An arginine on a loop of the target, a DUF779 domain-containing protein from Streptomycetaceae, stands out at this site: both chains of the starting antibody Fv meet it, with aspartates to pair with its charge and nonpolar surfaces to flank it. All structures and binding changes here come from computation, and none is a laboratory measurement.

Target: MTELERPLLADVYPALVSFLGTALVAEGEPGLARSVERLRFHGWCGCGPYCGYLRTAPEGRAENAWIHLDDGEEPRVWLQLDRDQASFAGMEICEFRLGPAPALDPDRPPHVK

Starting Fv: VH: EVQLVESGGGLIQPGGSLRLSCAASGLSIRHHDMSWVRQAPGKGLEWVSVIDPKGKTYYADSVKGRFTISRDNSKNTLYLQMNSLRAEDTAVYYCARGLDIFTSWGQGTLVTVSS VL: DIQMTQSPSSLSASVGDRVTITCQASQDVGIYLNWYQQKPGKAPKLLIYDASNLHTGVPSRFSGSGSGTDFTFTISSLQPEDIATYYCQQDYGDPWTFGQGTRLEIK

HC and LC mark the antibody's heavy and light chains, each numbered sequentially, and residues without a prefix belong to the target. Each mutant is built on and compared with the parent sequence, the best design up to that point.

## HC L27R

HC L27R, in CDR-H1, is strongly disfavored by the calculation. The leucine only grazes G28 and E29, yet the arginine mutant has no reliable bound pose. The leucine may support the loop's shape, a job that suits a charged side chain poorly.

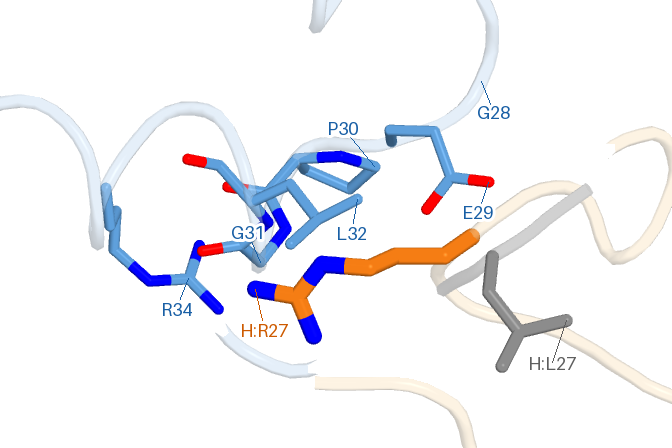
HC L27R is overlaid on the parent pose near G28 and E29, with the old side chain gray, the new one orange and target residues blue. In every panel, a dashed line is a polar contact in that particular model; some don't hold up in repeat predictions, and the text doesn't count them.

## HC H31Y

Replacing HC H31 with tyrosine is predicted to impair binding. This CDR-H1 histidine hydrogen-bonds to E27 and E29 and rests against both and I67. Tyrosine keeps E27 and I67 but loses E29, and a backbone bond between HC S28 and G28 disappears. The larger ring probably cannot serve both glutamates.

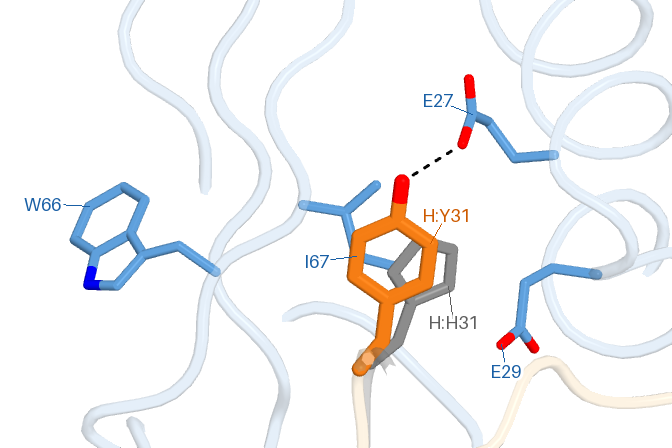
HC H31Y is shown with E27, E29 and I67.

## HC L27K

The calculation heavily disfavors HC L27K. As with arginine, no dependable complex emerges, so there are no new contacts to read. Nearby E29 apparently does not make this a good place for positive charge.

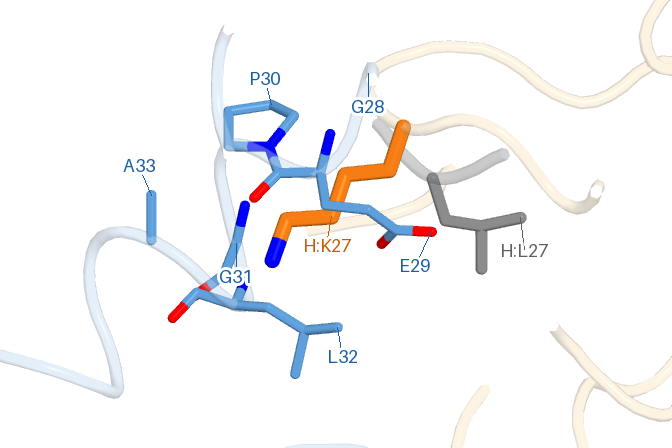
HC L27K is superimposed on the parent pose beside G28 and E29.

## HC H32Y, K56P and T103H

Together, HC H32Y, K56P and T103H leave predicted binding about the same. In CDR-H1, tyrosine keeps the hydrogen bond to E29, gives up the one to Q85 and reaches L81. Position 56, in CDR-H2, makes no lasting contact either way. The CDR-H3 histidine keeps threonine's bond to the D84 backbone and also lies against Q85. Gains and losses may cancel, and the parent sequence stays.

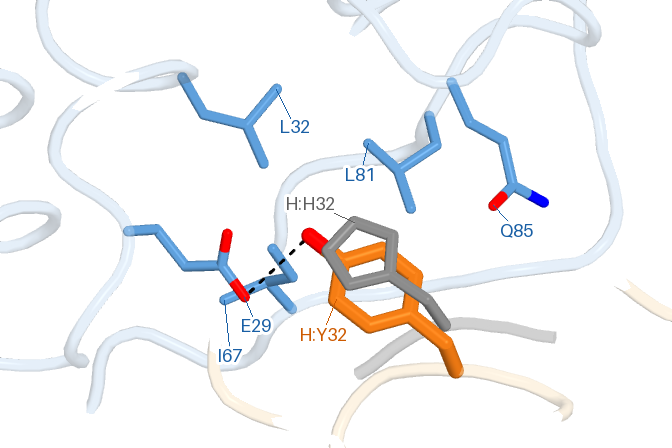
HC H32Y is shown with E29, L81 and Q85.

## HC R30K, H31D and I101V

A large predicted loss of binding follows HC R30K, H31D and I101V. The parent's HC R30 forms a salt bridge with E27, and HC I101, in CDR-H3, leans on R83, but the mutant cannot be placed with confidence. An aspartate facing E27 and E29 is a plausible cause, though no substitution is isolated.

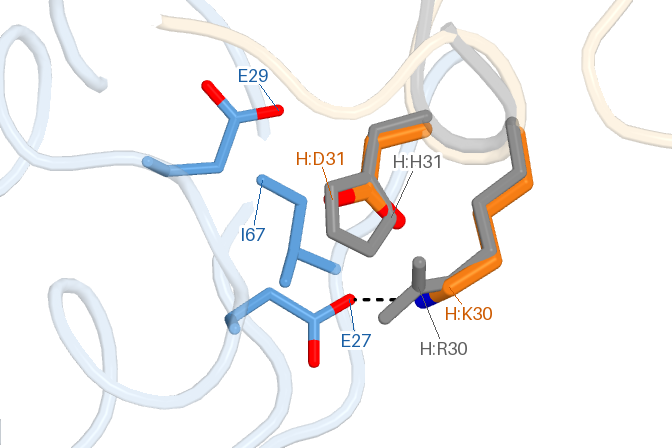
HC H31D and R30K are shown with E27, E29 and I67.

## HC T103S

HC T103S, in CDR-H3, is predicted to improve binding. Serine retains both the hydrogen bond to the D84 backbone and the packing on that residue. HC R97 now meets A86 and LC Y49 packs against D82, while the salt bridge from HC D100 to R83 is lost. Removing a methyl group may let this target loop settle more closely. The mutant becomes the parent sequence.

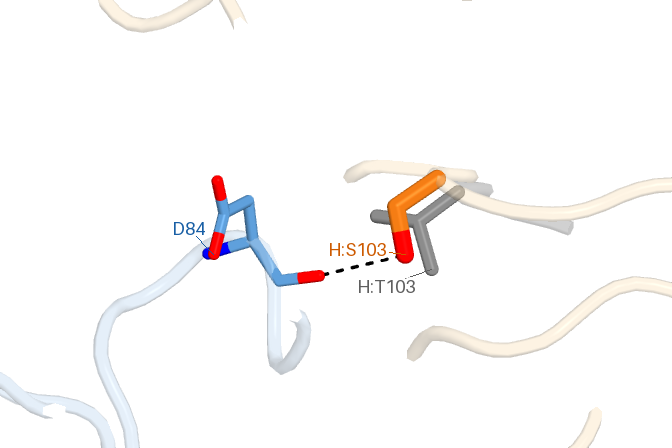
HC T103S is shown beside D84.

## HC S28A

The calculation is essentially indifferent to HC S28A in CDR-H1. The serine hydroxyl's bonds to the backbone of E27 and G28 go, but alanine keeps the main-chain bonds to G28 and E29 and sits against G28. HC R30 picks up the E27 backbone, perhaps compensating. Serine is retained.

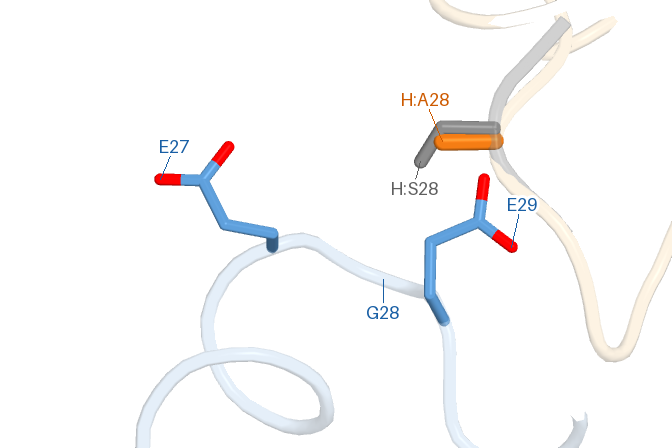
HC S28A is shown with E27, G28 and E29.

## LC D91L

Predicted binding hardly moves with LC D91L in CDR-L3. The aspartate's salt bridge to R83 gives way to a glancing leucine contact, and LC Y32 and LC D50 stop packing against the arginine. These losses do not explain the neutral result, although the remaining charge pair with LC D50 may suffice. The parent sequence is unchanged.

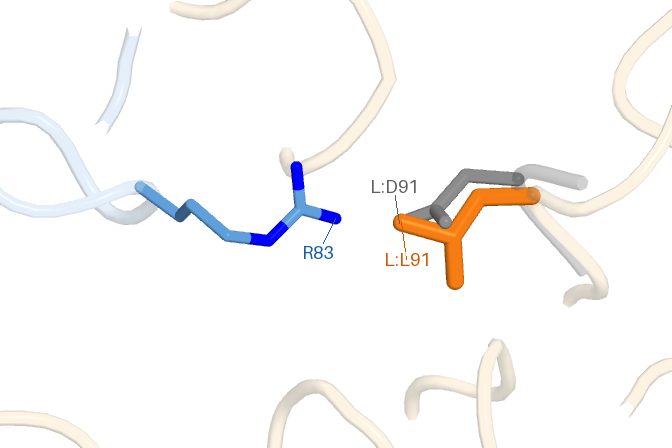
LC D91L is shown beside R83.

## HC D33N, D100S and I101V

The combination of HC D33N, D100S and I101V is favored by the calculation. Both aspartates, in CDR-H1 and CDR-H3 respectively, sit close to the like-charged E63. Asparagine now hydrogen-bonds to E63 in place of Q85, while serine only brushes R83. Valine stays against R83 and adds a main-chain bond to Q85, and HC P53 meets A65. Relief of charge repulsion is a likely contributor, but the credit cannot be divided. All three carry forward into the parent sequence.

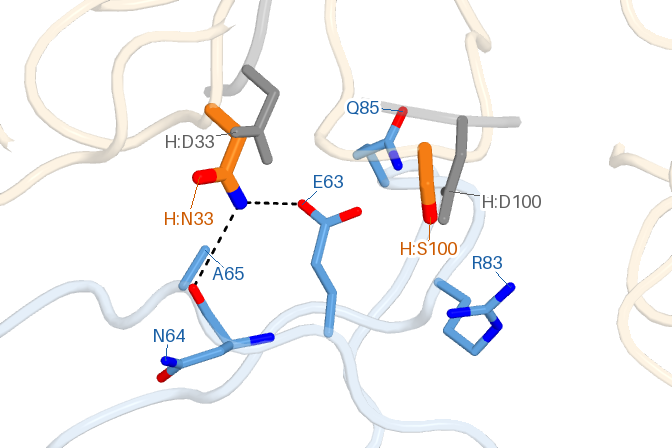
HC D33N and D100S are shown with E63, R83 and Q85.

## HC G26S, H31G and S100G

HC G26S, H31G and S100G are predicted to impair binding severely. Position 26, in CDR-H1, remains peripheral, and position 100 loses its faint contact with R83. Glycine at 31 trades the histidine's contacts with E27, E29 and I67 for a backbone bond to W66. HC R97 leaves Q85 for a salt bridge with E29. The lost histidine and looser loops could both matter.

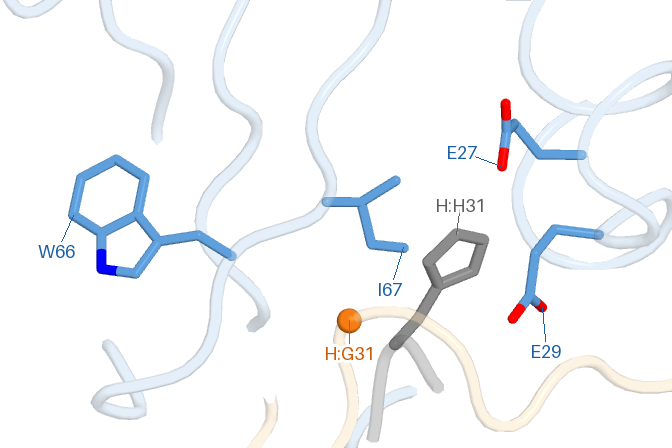
HC H31G is shown with E27, E29, W66 and I67.

## HC N33Q, P53L and G98I

With HC N33Q, P53L and G98I, the design is strongly disfavored by the calculation. In the parent, the asparagine bonds to E63, the CDR-H2 proline rests on A65, and the CDR-H3 glycine skims E63 and Q85. The mutant gives no trustworthy pose. All three substitutions add bulk, so crowding is a reasonable guess.

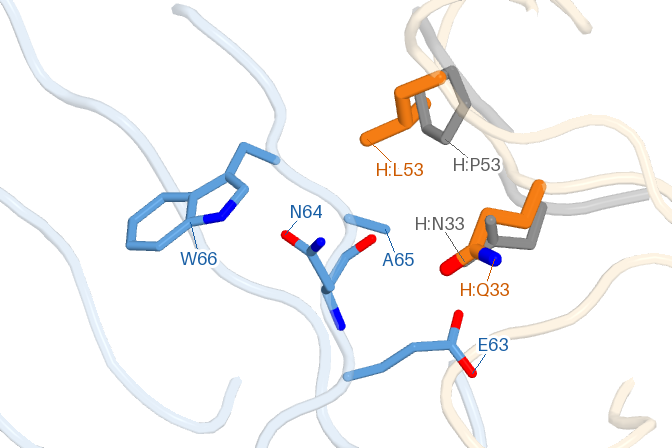
HC P53L and N33Q are overlaid on the parent pose near E63 and A65.

## HC V101Q

The calculation disfavors HC V101Q. Glutamine still lies against R83 and reaches D84, but valine's main-chain bond to Q85 is gone. LC Y49 also loses its bond to D82 and its packing on D84. A longer, polar side chain seems to disturb the fit of both chains around this loop.

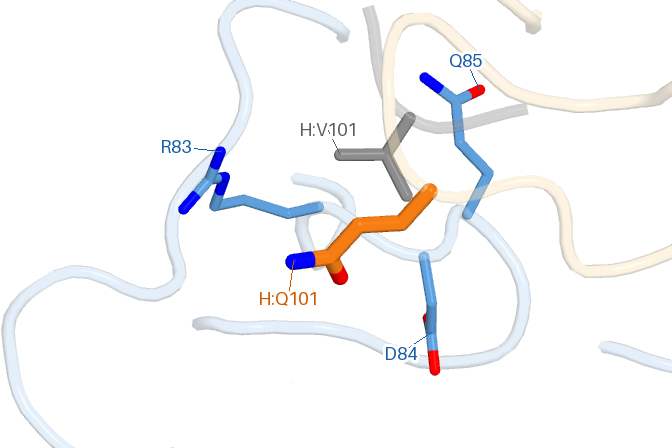
HC V101Q is shown with R83, D84 and Q85.

## HC G26I, L27Y and R97L

Binding is predicted to suffer greatly from HC G26I, L27Y and R97L. The new CDR-H1 side chains make only marginal contacts, and HC H31 no longer packs against E29. In CDR-H3, leucine still touches Q85 but cannot replace arginine's hydrogen bond to its backbone. Either that loss or a reshaped CDR-H1 could be responsible.

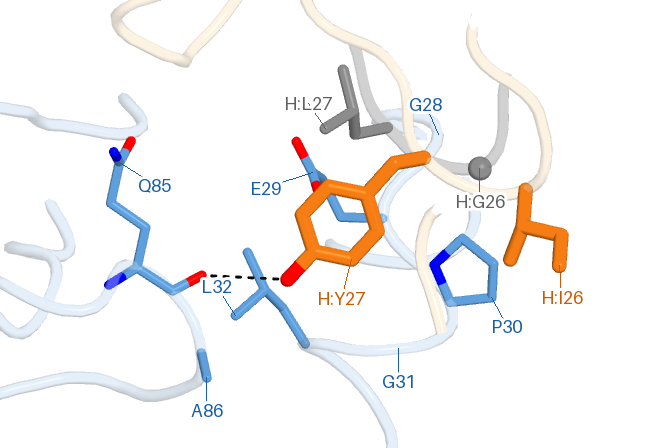
HC L27Y and G26I are shown near G28, E29 and P30.

## HC S28H, H31R and V101Q

HC S28H, H31R and V101Q together are heavily disfavored by the calculation. They replace residues that bond to E27, E29 and Q85, and no convincing bound arrangement remains. Glutamine at 101 is unfavorable alone, and the larger CDR-H1 side chains probably add to the damage, despite arginine's charge complementing the glutamates.

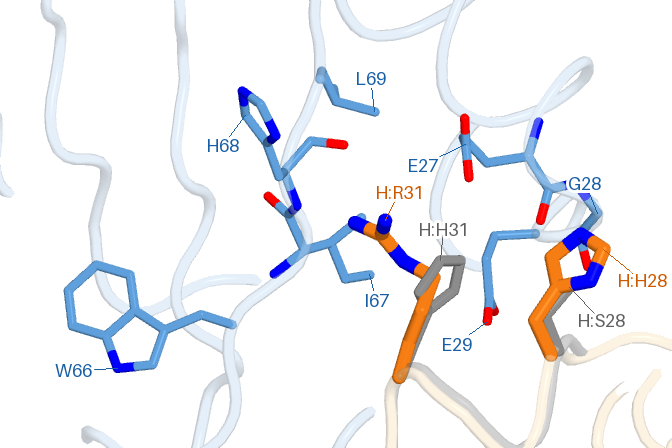
HC H31R and S28H are superimposed on the parent pose near E27, G28 and E29.

## LC Y49K

LC Y49K, a framework substitution, has no clear effect on predicted binding. Tyrosine hydrogen-bonds to R61 and D82 and lies across R61, R83 and D84. Lysine instead forms a salt bridge with D84, at the cost of approaching the positive R61. LC D50 gains a salt bridge to R61, while LC H55 lets go of D84. The exchange appears balanced, and tyrosine stays.

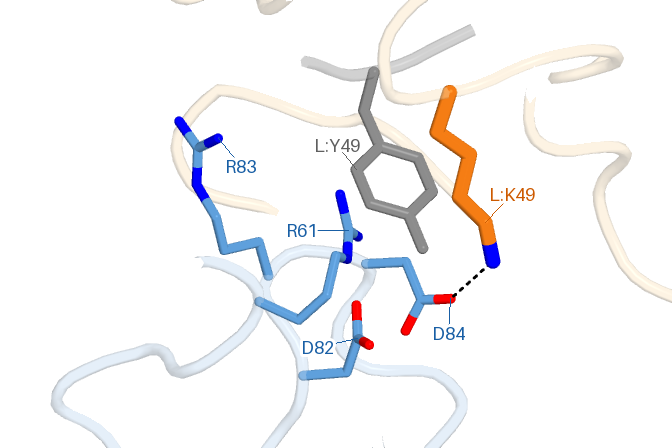
LC Y49K is shown with R61, D82, R83 and D84.

## HC H31L

HC H31L is predicted to impair binding. Leucine still packs against E29 and I67 but cannot hydrogen-bond to either glutamate, and HC P53 loses A65. Taken with the tyrosine result, this suggests that the position needs histidine's polar reach to both E27 and E29.

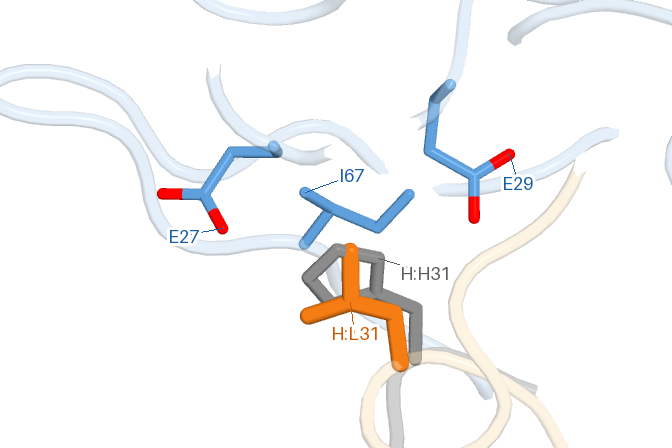
HC H31L is shown with E27, E29 and I67.

## HC L27G, HC S28E and LC Y49W

The calculation strongly disfavors HC L27G and S28E combined with LC Y49W. Glycine removes the leucine's possible support for CDR-H1, and glutamate brings negative charge toward E27 and E29 while losing serine's bonds to them. Tryptophan covers R61, D82, R83 and D84 without tyrosine's hydrogen bonds. The individual costs cannot be separated.

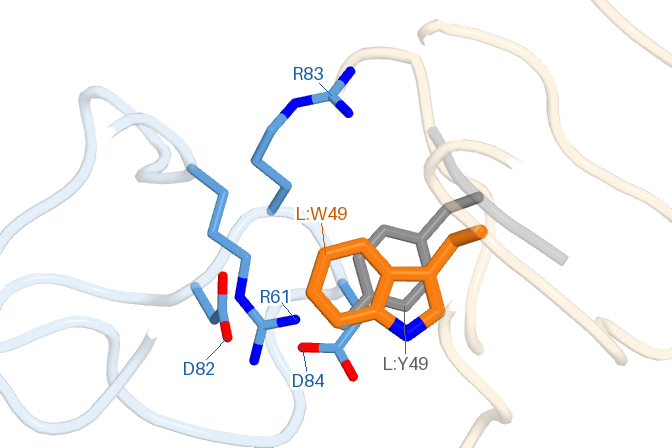
LC Y49W is shown with R61, D82, R83 and D84.

## What the target wants

The best design carries HC D33N, D100S, I101V and T103S. It is predicted to bind far better than the starting Fv, with a confidently modelled interface.

Final Fv: VH: EVQLVESGGGLIQPGGSLRLSCAASGLSIRHHNMSWVRQAPGKGLEWVSVIDPKGKTYYADSVKGRFTISRDNSKNTLYLQMNSLRAEDTAVYYCARGLSVFSSWGQGTLVTVSS VL: DIQMTQSPSSLSASVGDRVTITCQASQDVGIYLNWYQQKPGKAPKLLIYDASNLHTGVPSRFSGSGSGTDFTFTISSLQPEDIATYYCQQDYGDPWTFGQGTRLEIK

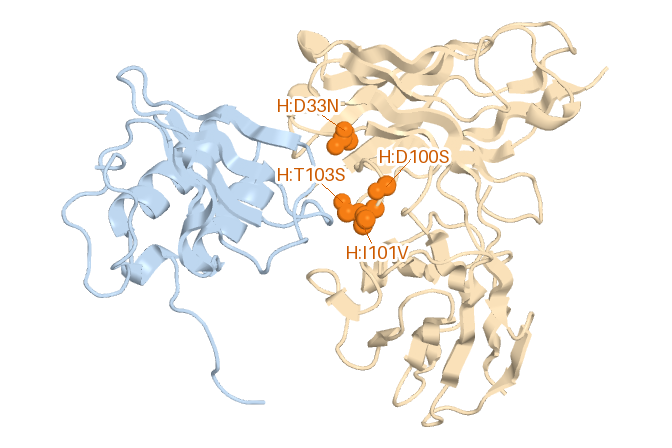
The final complex shows the target in pale blue, the binder in pale orange and the changed side chains as orange spheres.

At E27 and E29, the predictions favor histidine at HC 31, supported by HC R30 and HC H32. They also favor keeping HC L27, despite its minimal contact. Near E63 they prefer neutral polar residues, with asparagine at HC 33 and serine at HC 100, although that evidence comes from a combined mutant.

Along R83, D84 and Q85, the calculation favors compact valine at HC 101 and serine at HC 103, with HC R97 bonding to the target backbone. The light chain completes this patch through LC Y32, Y49, D50, H55 and D91, and tolerates lysine at 49 or leucine at 91 without predicted gain.

The clearest things to avoid are positive charge at HC 27, tyrosine or leucine at HC 31, and glutamine at HC 101. More tentatively, the predictions argue against acidic residues facing the target's glutamates and extra bulk near E63 and A65.